Interviewer: What is the target?

Designer: It is citrate lyase holo-[acyl-carrier protein] synthase from Clostridium, or possibly one domain of it. The binder is an 86-residue miniprotein.

Interviewer: Here is the target sequence: MGYTAEDLLNEREKRVILQQNIMLVHKKPLVFIRVNYPGLNKTNPLTEKILKAIDKCVSDVFGNKIRLKIYRITSEGPNITMVIDMEAMEIKKLTIEIEDKNSLGRCVDIDVYNPNTFMSISRTSLGYAPRKCYICNDIAQNCIRNKKHTISSVIEYINKSYKEVKEI

And here is the starting binder: MSDEEKIKKAAKNILALLLSDENGDFTIEFLNENGKRVTIKASKLTPEQFLEALKRAYVSVQENSDDEFSDAFLRYLIFFFEEQLQ

The two are predicted to dock like this:
Amino acid sequence: MGYTAEDLLNEREKRVILQQNIMLVHKKPLVFIRVNYPGLNKTNPLTEKILKAIDKCVSDVFGNKIRLKIYRITSEGPNITMVIDMEAMEIKKLTIEIEDKNSLGRCVDIDVYNPNTFMSISRTSLGYAPRKCYICNDIAQNCIRNKKHTISSVIEYINKSYKEVKEI
Amino acid sequence: MSDEEKIKKAAKNILALLLSDENGDFTIEFLNENGKRVTIKASKLTPEQFLEALKRAYVSVQENSDDEFSDAFLRYLIFFFEEQLQ
Repeated sequence: MGYTAEDLLNEREKRVILQQNIMLVHKKPLVFIRVNYPGLNKTNPLTEKILKAIDKCVSDVFGNKIRLKIYRITSEGPNITMVIDMEAMEIKKLTIEIEDKNSLGRCVDIDVYNPNTFMSISRTSLGYAPRKCYICNDIAQNCIRNKKHTISSVIEYINKSYKEVKEI
Repeated sequence: MSDEEKIKKAAKNILALLLSDENGDFTIEFLNENGKRVTIKASKLTPEQFLEALKRAYVSVQENSDDEFSDAFLRYLIFFFEEQLQ
């Protein structure tokens, strides 16, 4: 039942087009949420539970400013696309707080897109440090690029992080 | 191209892309006039039930009338989905 690398590439292309069309309709910033799960088997009970917990957190922060939410399960795993009626830079600051400070936030990516340029807003453009690896505290992109951690060790860390959350 | 024509084309593209998902398993959630979430889960509905859910969401958005883009989006989504059922 697994997805291939080609499936993942095709889904990324499809998602970009979907996101652009959603932004063309609503003219509001778009938020994309996915779980940073290694390998091709990104849909499983753990990733679904993590996304659900983060969905609740994001929904509590933004409330009725969330005008549209689309939940999908694809080769990228369970994921959420939101349209939020707030200034994009303000959204990005709040999502960085979630990524950095929520105990499960380090296991997810919360991307914010400018509806006029279709470009994602980088945390470094706001003066924040790059994302850190949740295992070794090095820059996350370097850990991924250099394959510093086995897939099983990353999964173990994610699993441990979820079990340490006191929410049942 | 007019804004309405751009929205119409974008809504058609959105619907086509969502319907191309494997097993048609997606959920759409809108905010209605009373601040309540209206949720449509495609995988649990027949096409006729999904169309009815879209129409209910449309009525709910119309009652919160300041959102012209959501109104047009849902109107065209309903139109194109009805075409798919023919």

Where do they meet?

Designer: The site is a target helix, running through K14, L18, N21 and V25, and a nearby strand spanning R67 to I73. The binder lays its first helix against that helix and pairs its first strand with that strand. All the structures and effects I describe are model predictions, with no experimental test behind them.

Interviewer: Take the starting design as the reference. What does F30H do?

Designer: It is predicted to be harmful. F30, on the binder's first strand, rests against target L68, whereas histidine only grazes target R67. A smaller, more polar ring probably suits that leucine less well, despite new contacts elsewhere.

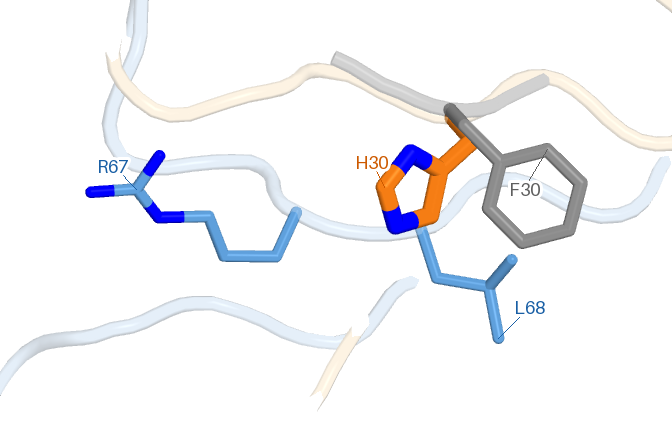
F30H beside target R67 and L68, with the old side chain gray, the new one orange and target residues blue. Each close-up shows one of several predicted models, with close polar atoms joined by dashes; the text counts only contacts that most of the models share.

Interviewer: What about L17M with F30W?

Designer: The pair is predicted to be damaging. In the binder's first helix, methionine keeps leucine's contacts with target K14, I17 and L18, including a backbone hydrogen bond to K14. Tryptophan loses target L68 and only brushes R67. That makes the bulkier ring the likelier cause, though the mutations aren't separated.

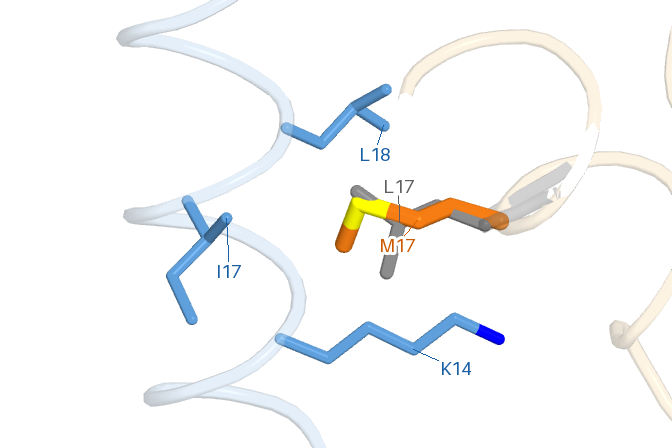
L17M with target K14, I17 and L18.

Interviewer: And L18M?

Designer: That is predicted to be very damaging. Binder L18 sits against target L18 and I70, bridging the site's helix and strand, while methionine finds no lasting contact. Binder L17 and D21 also lose their hydrogen bond and salt bridge to target K14. New contacts with target Y3 and I73 don't compensate.

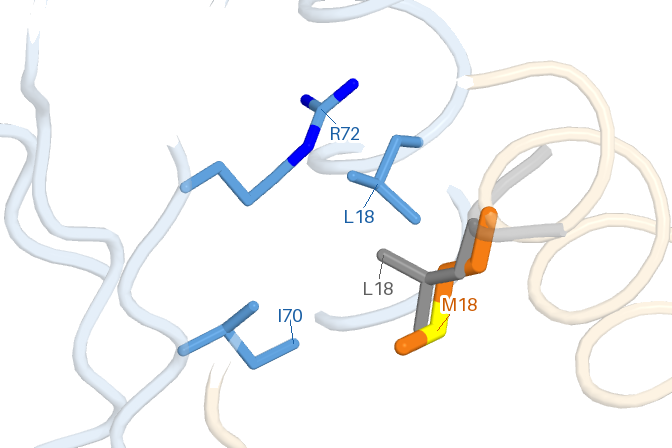
L18M with target L18, I70 and R72.

Interviewer: How does L18I compare with the reference?

Designer: It is predicted to be very harmful. Isoleucine also fails to hold target L18 and I70, and the same links to target K14 disappear. Both replacements are hydrophobic and close to leucine in size, so I infer that this spot depends on leucine's shape.

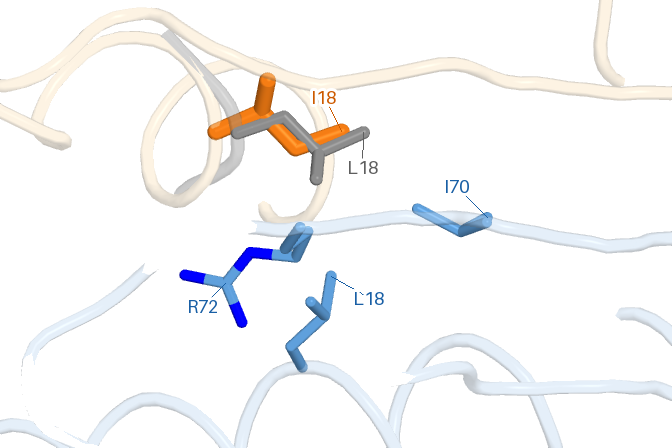
L18I with target L18, I70 and R72.

Interviewer: What happens with F30Y and S70R?

Designer: This mutant is predicted to be harmful. Tyrosine only skims target R67 and L68, loosening phenylalanine's contact. At position 70, in the binder's third helix, a faint touch on target H26 becomes one on R67. Arginine may contribute, but every replacement of F30 has weakened the L68 contact, suggesting that an unadorned phenyl ring fits better.

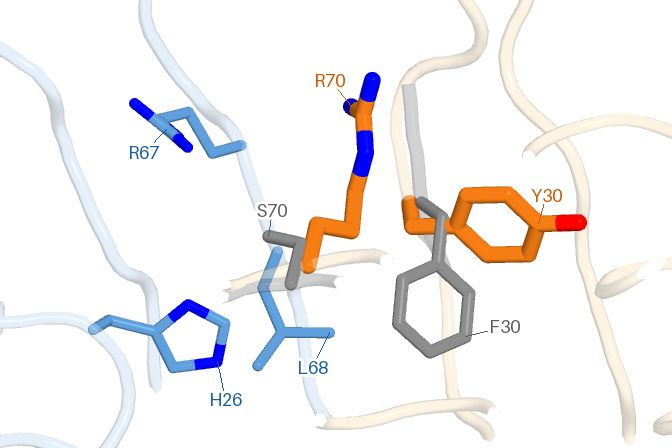
F30Y and S70R with target H26, R67 and L68.

Interviewer: And I28V together with E29P?

Designer: They are predicted to be severely damaging, and the binder has no reliable placement. In the reference strand, I28 contacts target I70, while E29 makes a backbone hydrogen bond and a salt bridge with target K69. Proline has neither an amide hydrogen nor a charge, so it plausibly disrupts the pairing, although the shorter valine could matter too.

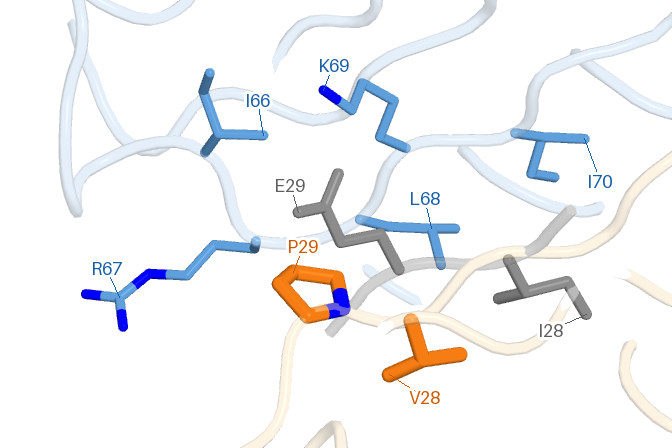
I28V and E29P along target I66, R67, L68, K69 and I70.

Interviewer: What does L17Y do?

Designer: The prediction is that it is harmful. Tyrosine gains hydrogen bonds to target E11 and R72, but gives up target I17 and the backbone bond to K14. Binder N13 also loses target N21. The large ring may reach its new partners at the expense of the helix's fit.

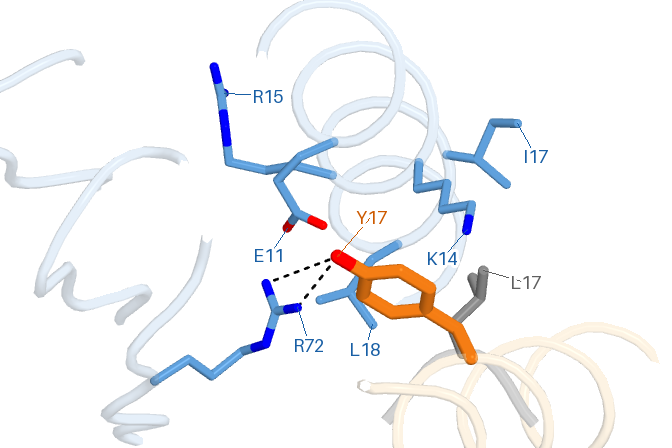
L17Y among target E11, K14, R15, I17, L18 and R72.

Interviewer: What about A10N?

Designer: It is predicted to be highly advantageous and becomes the reference. Alanine, in the binder's first helix, touches only target N21. Asparagine keeps that contact and reaches target L24 and V25, while binder F73 gains target L68. A modestly larger side chain seems to fill unused space between the helices.

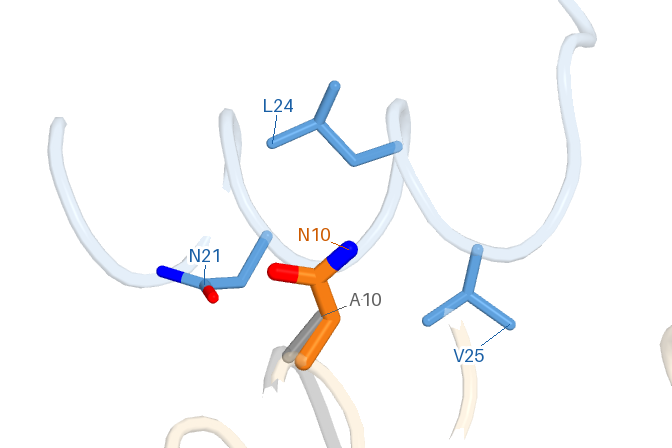
A10N with target N21, L24 and V25.

Interviewer: With N10 in place, how does I14K fare?

Designer: It is predicted to be very damaging, leaving no dependable bound arrangement. Binder I14 nestles against target L18, N21 and I22. Lysine would put a charge into that largely hydrophobic patch, which probably explains the result.

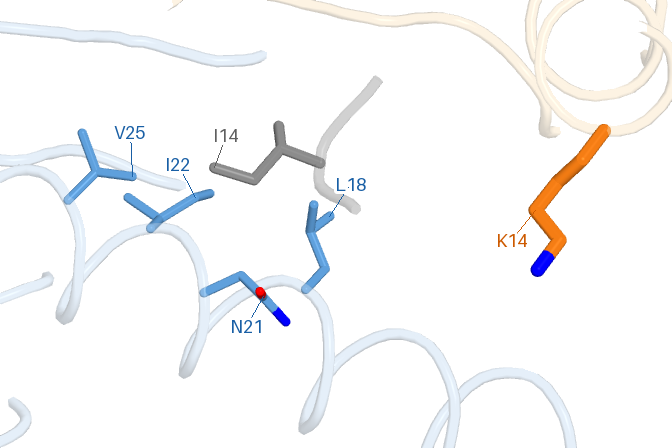
I14K laid onto the earlier design's pose, with target L18, N21, I22 and V25.

Interviewer: And L17P with E29Q?

Designer: Together they are predicted to be very harmful. Proline still touches target K14 and L18, but loses I17 and the backbone hydrogen bond, and binder D21 loses its salt bridge to K14. Glutamine keeps the backbone pairing with target K69 but not the side-chain contact or salt bridge. A distorted helix and a missing charge could both contribute.

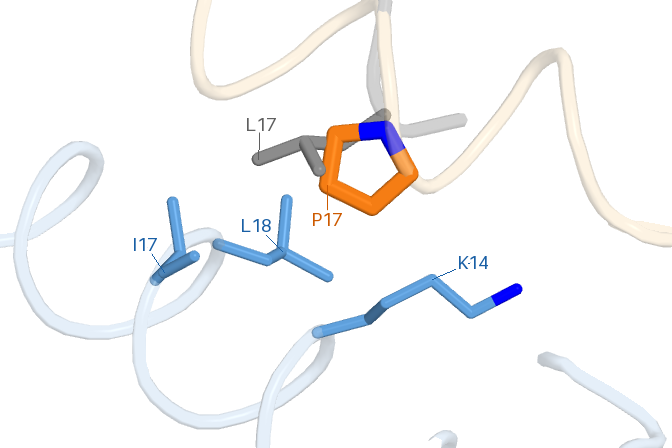
L17P with target K14, I17 and L18.

Interviewer: What comes of D25N with S60E?

Designer: This mutant is predicted to be helpful, and it becomes the reference with both mutations. D25, in the loop before the binder's first strand, only grazes target R72 and I73. Asparagine forms a backbone hydrogen bond with I73, and binder T27 and I28 gain contacts with target Y71 and L68. Position 60, in the second helix, has no lasting target contact either way. Extended strand pairing is a plausible explanation, but neither mutation can be credited alone.

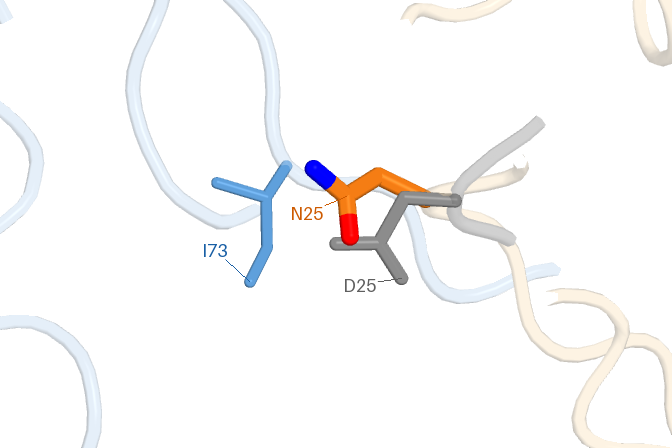
D25N beside target I73.

Interviewer: What about N13Q?

Designer: It is predicted to be tolerated, with essentially no change, so the reference keeps N13. Glutamine stays against target N21 but drops the hydrogen bond, while binder N10, a helical turn away, gains one to the same residue. That exchange may explain the even result.

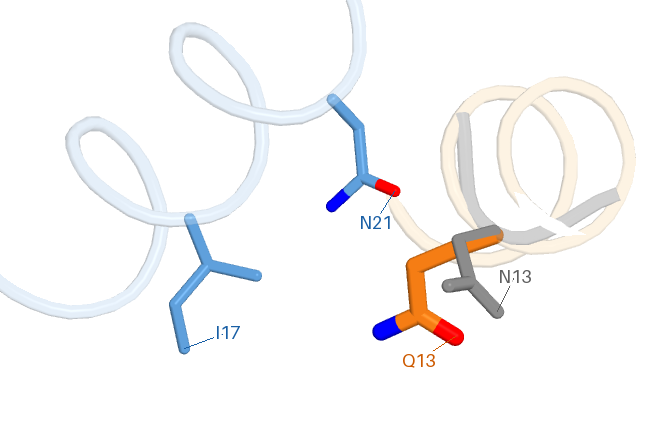
N13Q with target I17 and N21.

Interviewer: And G35S with F73M?

Designer: That combination is predicted to be very damaging. Serine, in the binder's second strand, brushes target N64 as glycine does. Methionine, in the third helix, retains phenylalanine's partners, target V25, H26 and L68. Those contacts don't explain the result. Elsewhere, binder T27 loses target Y71, and binder I28 and L31 lose target L68, so either mutation may unsettle the first strand.

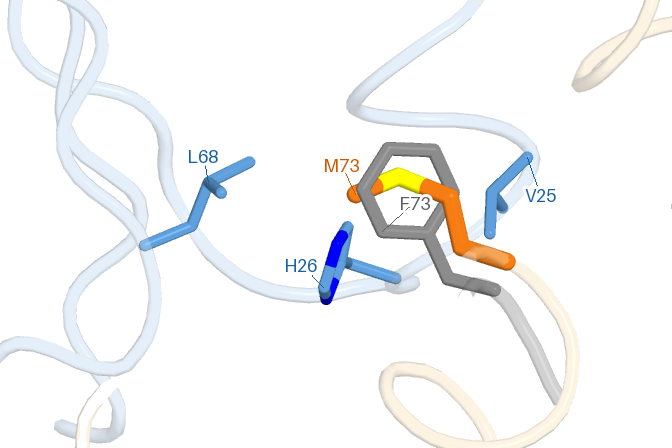
F73M with target V25, H26 and L68.

Interviewer: How about N10F with L31F?

Designer: The mutant is predicted to be very harmful. Binder position 10 trades target N21 and L24 for I22 and V25, and the binder shifts, pulling its I7, N13 and I14 off target V25, N21 and L18, respectively. On the first strand, F31 keeps leucine's contacts with target I66, R67 and L68, including a backbone bond to R67. I suspect the ring at position 10 is too bulky, though that mutation isn't isolated.

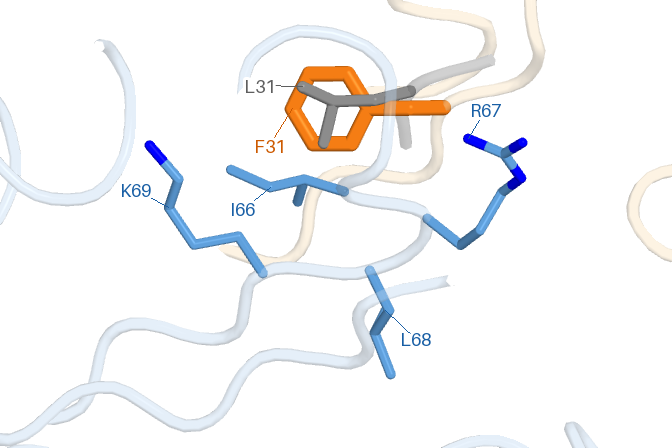
L31F with target I66, R67, L68 and K69.

Interviewer: What does E29D do?

Designer: It is predicted to be harmless, about level with the reference, which keeps E29. Aspartate preserves the backbone bond, side-chain contact and salt bridge with target K69, although binder I28 loses target L68 and I70. Either acid seems able to serve that lysine.

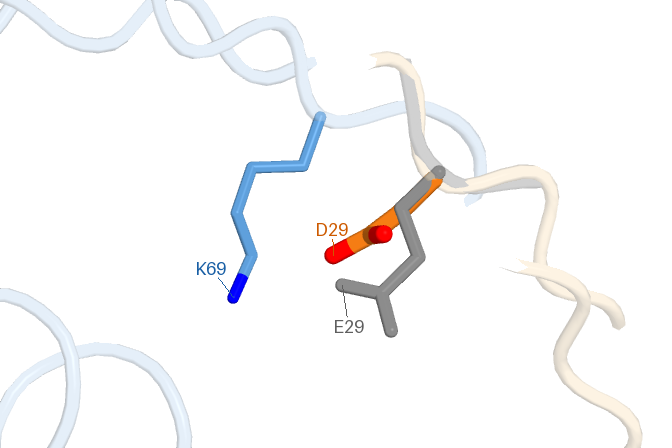
E29D beside target K69.

Interviewer: And L17E with L31Y?

Designer: They are predicted to be highly damaging. Glutamate gains a salt bridge to target R72, but sits near the like-charged target E11 and loses I17 and the backbone bond to K14. Binder S20 loses its hydrogen bond to K14, and binder D21 its salt bridges to K14 and R72. Tyrosine keeps leucine's contacts and adds a hydrogen bond to target K69. The disrupted polar network points toward L17E, without clearing L31Y.

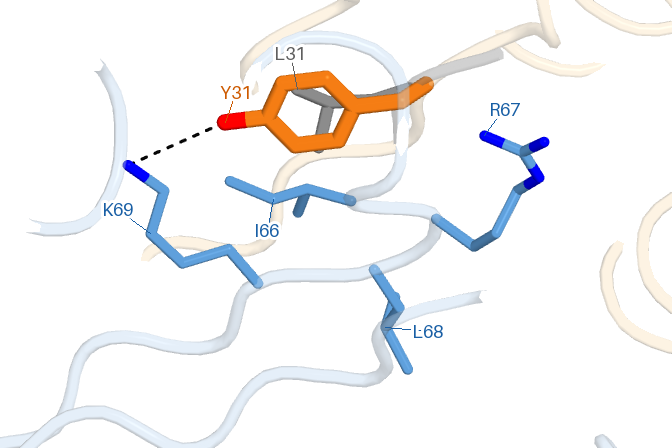
L31Y with target I66, R67, L68 and K69.

Interviewer: Which design comes out best overall?

Designer: The one carrying A10N, D25N and S60E. It is predicted to be a large improvement on the start, with a confidently modelled interface.

Its sequence is: MSDEEKIKKNAKNILALLLSDENGNFTIEFLNENGKRVTIKASKLTPEQFLEALKRAYVEVQENSDDEFSDAFLRYLIFFFEEQLQ

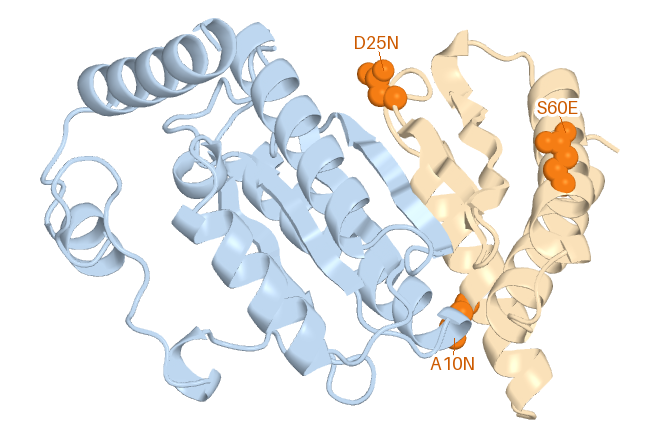
The final complex, with the target pale blue, the binder pale orange and the side chains that differ from the start as orange spheres.

Interviewer: So what does this target want from a binder?

Designer: Along the binder's first helix, the predictions favor a modest side chain such as asparagine at 10, hydrophobic isoleucine at 14, and leucine at 17 and especially 18, covering the target helix and reaching target I70. Position 13 accepts either amide, and binder S20 and D21 supply polar partners for target K14.

Along the target strand, they favor unbroken backbone pairing from R67 to I73, with an acid at binder position 29 facing target K69 and phenylalanine at 30 against target L68. Binder N25 with E60 is favored as a pair, and L31 and F73 are worth keeping, though that evidence comes from double mutants.

They argue against a charge at binder position 14, even conservative swaps at 18 and other rings at 30. Less certainly, they disfavor proline in the contacting helix or strand, and a bulky ring at 10. Above all, they favor keeping the existing fit, since mutants that gain polar contacts while losing links to target K14 consistently fare worse.